Client: My target is a bacterial pyrimidine/purine nucleoside phosphorylase, and my binder is a nanobody. Where do they meet?

Target sequence: MSEPTSTYANVTLDPRANVYFDGKCVSHNFHLADGTRKSAGVILPATLNFGTVAPEVMELHSGACRVRLAGGEDWTSYGAGDSFSVPGDSSFDIEVTEAVSYVCHYG

Starting nanobody: QVQLQESGGGLVQPGGSLTLSCAASGYTFKYFGMGWFRQAPGKENEGVAAINWGDGSTTYADSVKGRFTISRDNAKDTVYLRMNSLKPEDTAIYYCASSPGDTVTPSNALYWGQGTQVTVSS

Consultant: On a patch of strands and adjoining loops, around target residues V19 to F21, N49 to V53 and D89 to S91. Numbering runs sequentially along each chain, not by an antibody scheme. Every complex here is a computed model, and every outcome is a prediction rather than a measurement.

Client: In CDR1, Y27 rests on target V53, and Y31 on target S90 and S91. Which way does predicted affinity move with Y27K+Y31M?

Consultant: Sharply downward. The mutant has no reliable pose, so its contacts are unknown. Losing both aromatic rings may remove useful packing, but neither edit can be singled out.

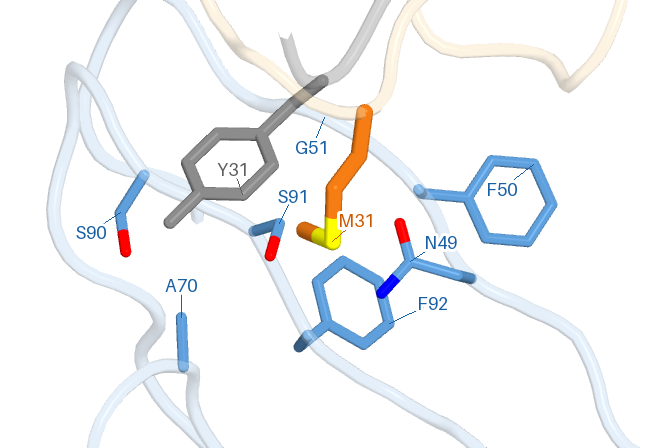
Y31M laid onto the baseline pose near target S90 and S91, with the old side chain gray, the new one orange and target residues blue. Each close-up shows one of several predicted models, with close polar atoms joined by dashes; the description keeps to bonds found in a majority of the models.

Client: Binder F32 covers target G51, T52 and V53, sharing that valine with binder Y27. Does Y27L+F32Y reduce predicted binding?

Consultant: Yes, greatly, and the nanobody's placement becomes uncertain. Leucine may fit the valine less well, or the added hydroxyl may be awkward to bury.

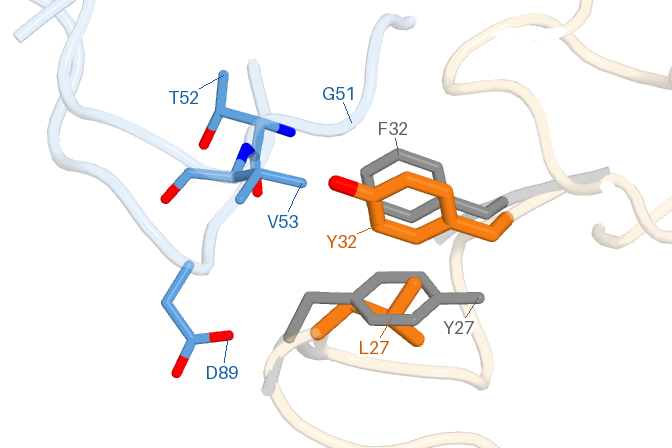
Y27L+F32Y laid onto the baseline pose beside target G51, T52, V53 and D89.

Client: I only have budget for mutants expected to improve binding. Does F32L qualify, replacing just the ring over target G51 to V53?

Consultant: It doesn't; predicted binding goes down. No dependable pose emerges, but a flat ring probably covers this stretch better than branched leucine.

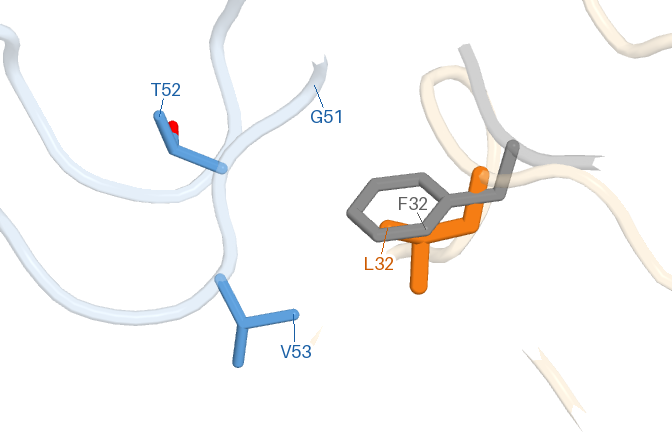
F32L beside target G51, T52 and V53.

Client: N52 in CDR2 has no consistent target contact, while D102 in CDR3 lies against target F21. Where does modelled affinity go with N52S+D102S?

Consultant: Downward. The modelled complex is too uncertain for contacts to explain the drop, and either serine could be responsible.

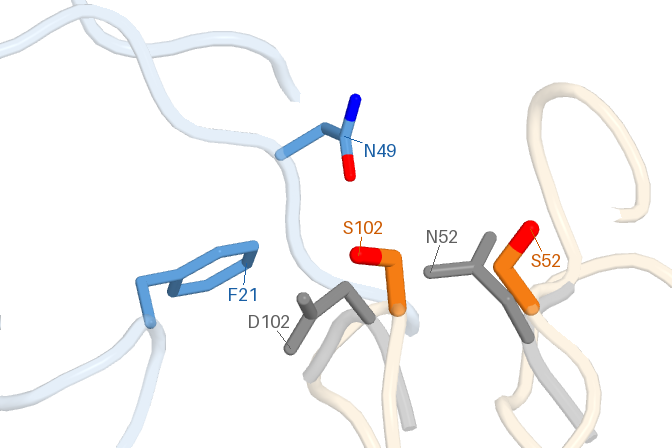
N52S+D102S with target F21 and N49.

Client: Does Y31H, changing the ring against target S90 and S91, weaken predicted binding?

Consultant: Yes, it weakens it, leaving no trustworthy pose. Histidine is aromatic too, but smaller and more polar, so it may cover those serines less well.

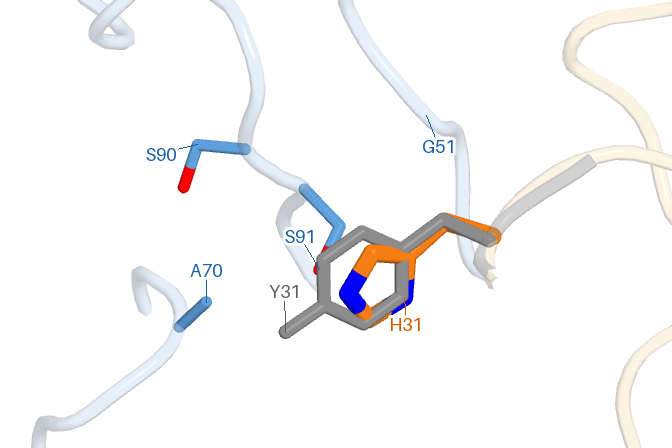
Y31H near target G51, A70, S90 and S91.

Client: In CDR3, D102 touches target F21, and S107 sits against target V19 with a hydrogen bond between their backbones. Does D102G+S107Y earn a place in my budget?

Consultant: It does; predicted binding rises greatly, and this becomes the baseline. Y107 keeps both interactions with V19, G102 only grazes F21, and binder W53 gains a hydrogen bond to target N49. Tyrosine may bury more of the valine, and glycine may help by removing a charge beside a nonpolar ring. The credit belongs to the pair.

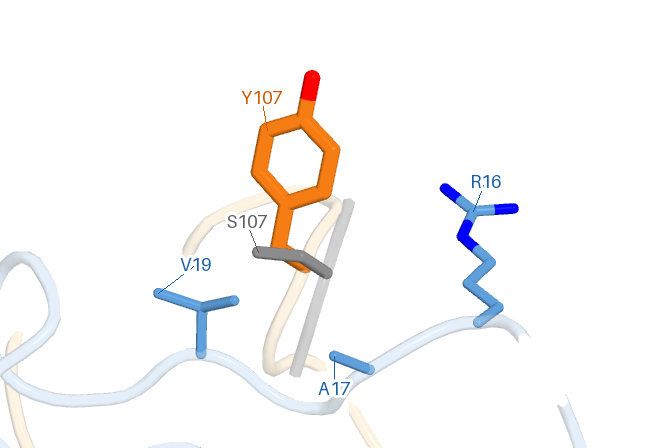
S107Y beside target R16, A17 and V19.

Client: Binder G102 now skims target F21, and binder P106 skims target R16. Which direction does computed affinity take with G102I+P106L?

Consultant: Steeply downward, with no reliable pose. Glycine permits unusual backbone angles and proline restricts them, so replacing both may reshape CDR3.

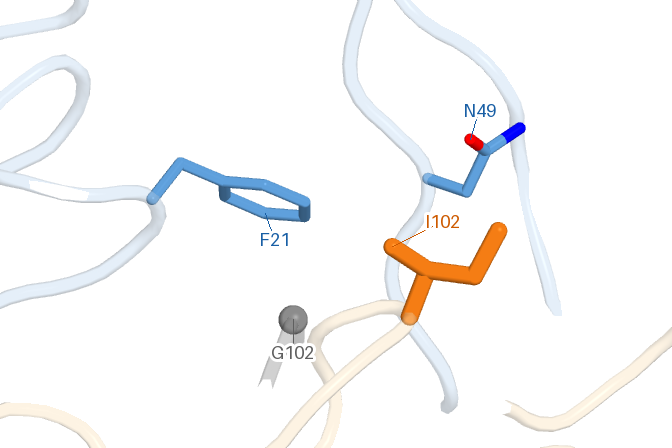
G102I near target F21 and N49.

Client: Neither N52 nor G54 in CDR2 holds a steady target contact. Does N52S+G54L reduce predicted binding?

Consultant: No, it increases it, and both edits join the baseline. S52 still has no steady contact, but L54 settles against target N49. Binder W53 gains packing with target F50, and binder P100 with target G51. Hydrogen bonds from binder T28, W53 and N108 to target D89, N49 and V19, respectively, disappear. The added packing plausibly outweighs them, though leucine's contribution isn't isolated.

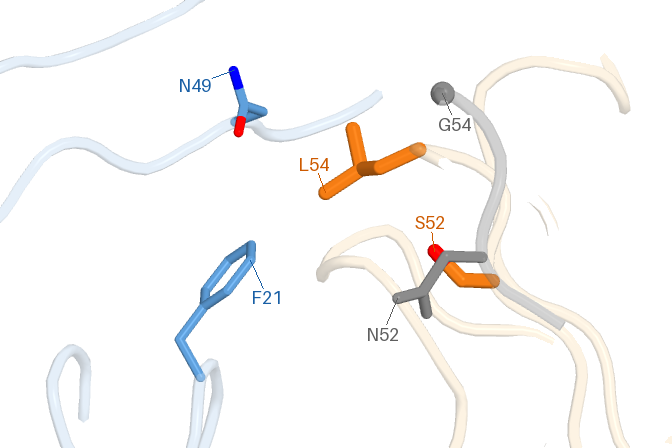
N52S+G54L with target F21 and N49.

Client: P100 in CDR3 nestles against target Y20 and G51 and shares a backbone hydrogen bond with G51. Is P100A worth funding?

Consultant: It isn't; predicted binding falls steeply. Alanine keeps the hydrogen bond but loses the packing. Binder W53 also leaves target F50, while binder N108 regains its bond to target V19. Proline's ring probably supplies both a close fit and loop rigidity.

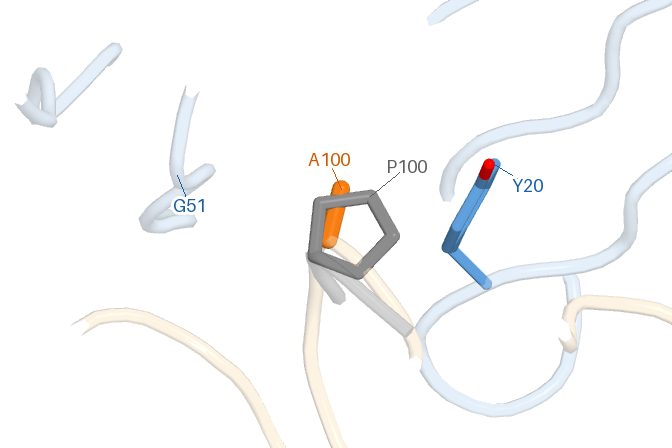
P100A beside target Y20 and G51.

Client: F32Q+P100I replaces that proline along with the ring over target G51 to V53. Which way does predicted affinity move?

Consultant: Far downward. Q32 only brushes target T52 and V53, although I100 retains proline's contacts and binder W53 gains one with target S91. Lost aromatic packing, a looser CDR3 or both could account for it.

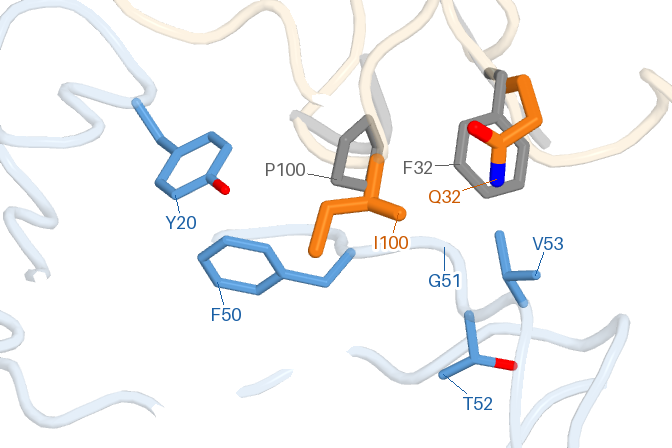
F32Q+P100I with target Y20 and F50 through V53.

Client: S99 in CDR3 makes only glancing contact with target Y20. Does S99V lower expected binding?

Consultant: Yes, by a lot. The pose is unresolved, so contacts offer no explanation. Valine's branching might crowd the loop next to binder P100.

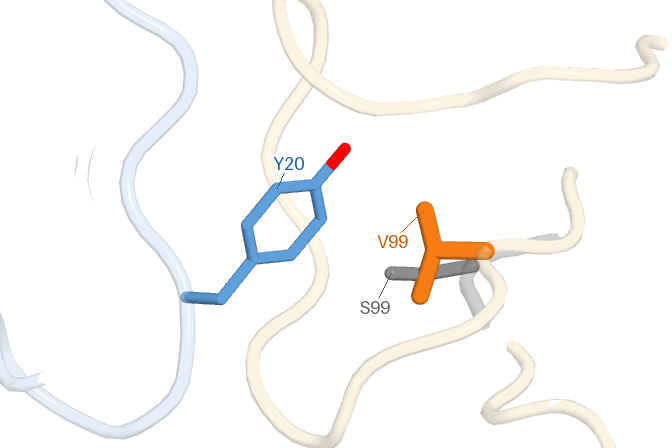
S99V near target Y20.

Client: W53 in CDR2 lies against target N49 and F50. Does W53N qualify for my budget?

Consultant: It qualifies; predicted binding goes up, and the edit enters the baseline. N53 has no persistent target contact, so contacts don't explain the gain. Perhaps removing a bulky ring lets neighboring binder L54 settle more comfortably.

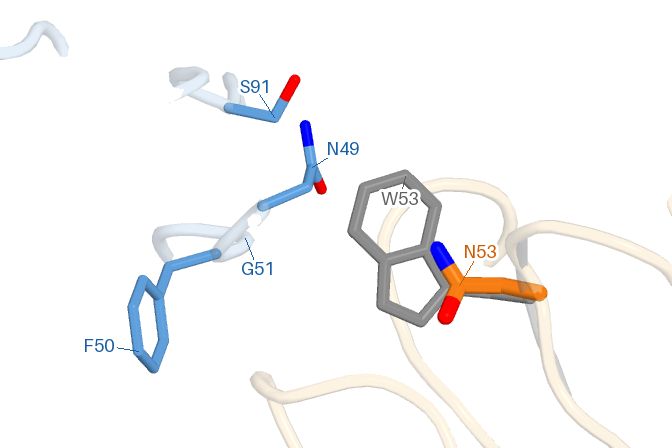
W53N with target N49, F50, G51 and S91.

Client: Binder N108 leans on target Y20, while binder G102 grazes target F21. Where does modelled affinity go with G102I+N108W?

Consultant: Essentially nowhere, so the baseline stays. W108 spreads across target N18, V19 and Y20, while I102 has no steady contact. Binder P100 trades its packing and hydrogen bond with target G51 for packing with target F21 and F50. F21 also gains a backbone hydrogen bond with binder G101 and loses contact with binder L54. Gains and losses in this rearrangement may cancel.

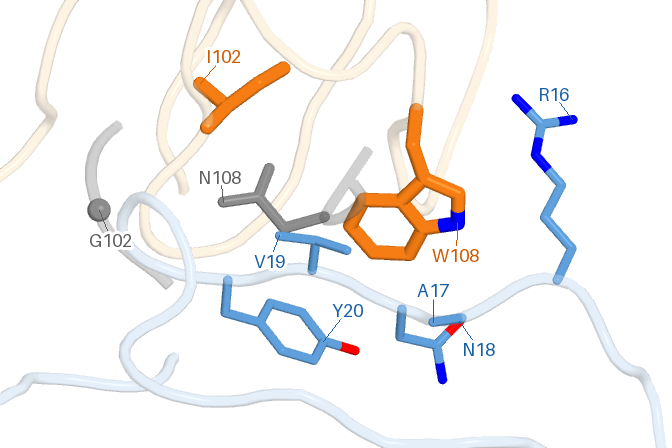
G102I+N108W near target R16 through Y20, with the baseline binder laid onto the mutant's pose.

Client: Does G102R alone, at that light contact with target F21, reduce predicted binding?

Consultant: Yes, severely. R102 lies against F21, and binder L54 loses its contact there. Arginine may displace a better nonpolar partner, or strain a turn that suits glycine.

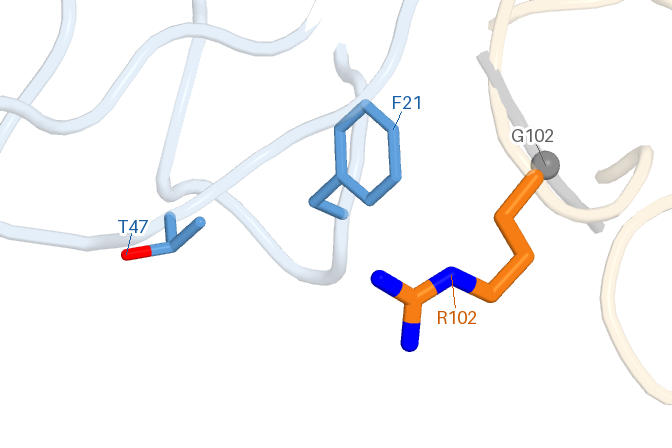
G102R beside target F21 and T47.

Client: What about P100L, replacing the proline against target Y20 and G51? Should I budget for it?

Consultant: No; predicted binding drops sharply. Leucine keeps the backbone bond and the Y20 contact, but its packing shifts from target G51 to F50. Together with alanine's result, this suggests that proline's shape and stiffness matter more than nonpolar bulk.

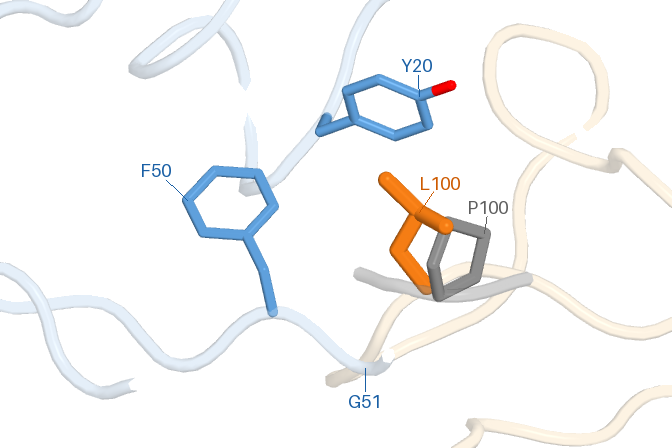
P100L with target Y20, F50 and G51.

Client: Binder Y27 still rests on target V53, and binder G102 skims target F21. Which direction does predicted affinity move with Y27R+G102T?

Consultant: Strongly downward, without a dependable pose. A charge may suit the valine poorly, and threonine may constrain CDR3, but their effects can't be separated.

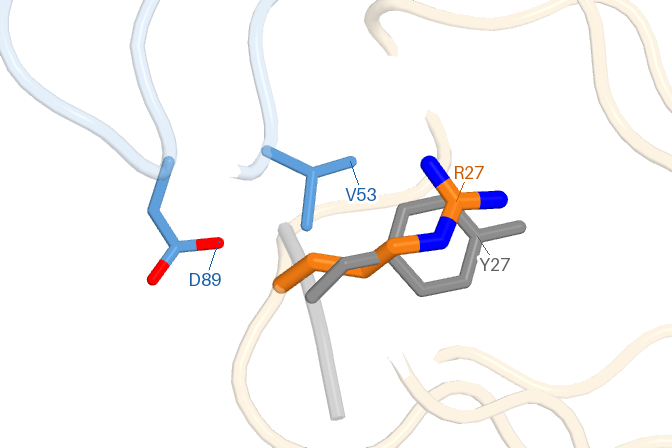
Y27R near target V53 and D89.

Client: Which design comes out best overall?

Consultant: The one carrying N52S+W53N+G54L+D102G+S107Y. It is predicted to bind far better than the start, and its interface is modelled with confidence.

Its sequence: QVQLQESGGGLVQPGGSLTLSCAASGYTFKYFGMGWFRQAPGKENEGVAAISNLDGSTTYADSVKGRFTISRDNAKDTVYLRMNSLKPEDTAIYYCASSPGGTVTPYNALYWGQGTQVTVSS

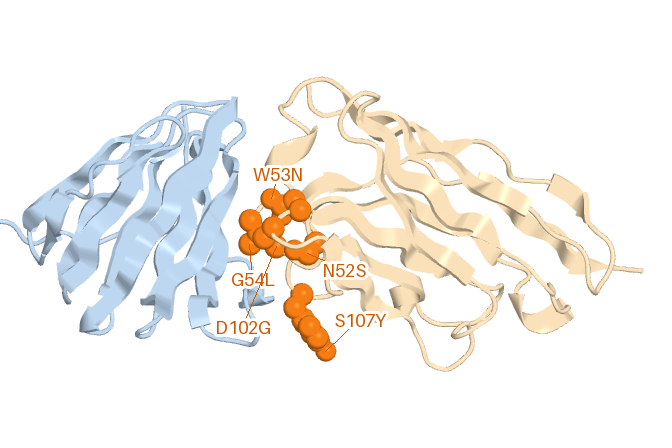
The whole final complex, with the target pale blue, the binder pale orange and side chains that differ from the start as orange spheres.

Client: So what does this target want from a binder?

Consultant: The predictions favor aromatic cover from CDR1: F32 over target G51 to V53, and Y31 over target D89 to S91, with binder T28 also against D89. Binder Y27, V2 and Y111 gather around target V53, though Y27 changes only in pairs and the other two are untested.

In CDR3, they favor proline at 100, fitted against target Y20 and G51, and backbone hydrogen bonds from binder positions 100 and 107 to target G51 and V19. Glycine at 102 and tyrosine at 107 are favored as a pair. In CDR2, they favor nonpolar L54 against target F21 and N49, accompanied by S52, and the smaller asparagine over tryptophan at 53.

They argue against shrinking the CDR1 rings, replacing binder P100, or putting valine at 99 or arginine at 102. Extra contacts alone are a poor guide: the mutant with a broad tryptophan at 108 brings no predicted gain, while giving up the tryptophan at 53 does.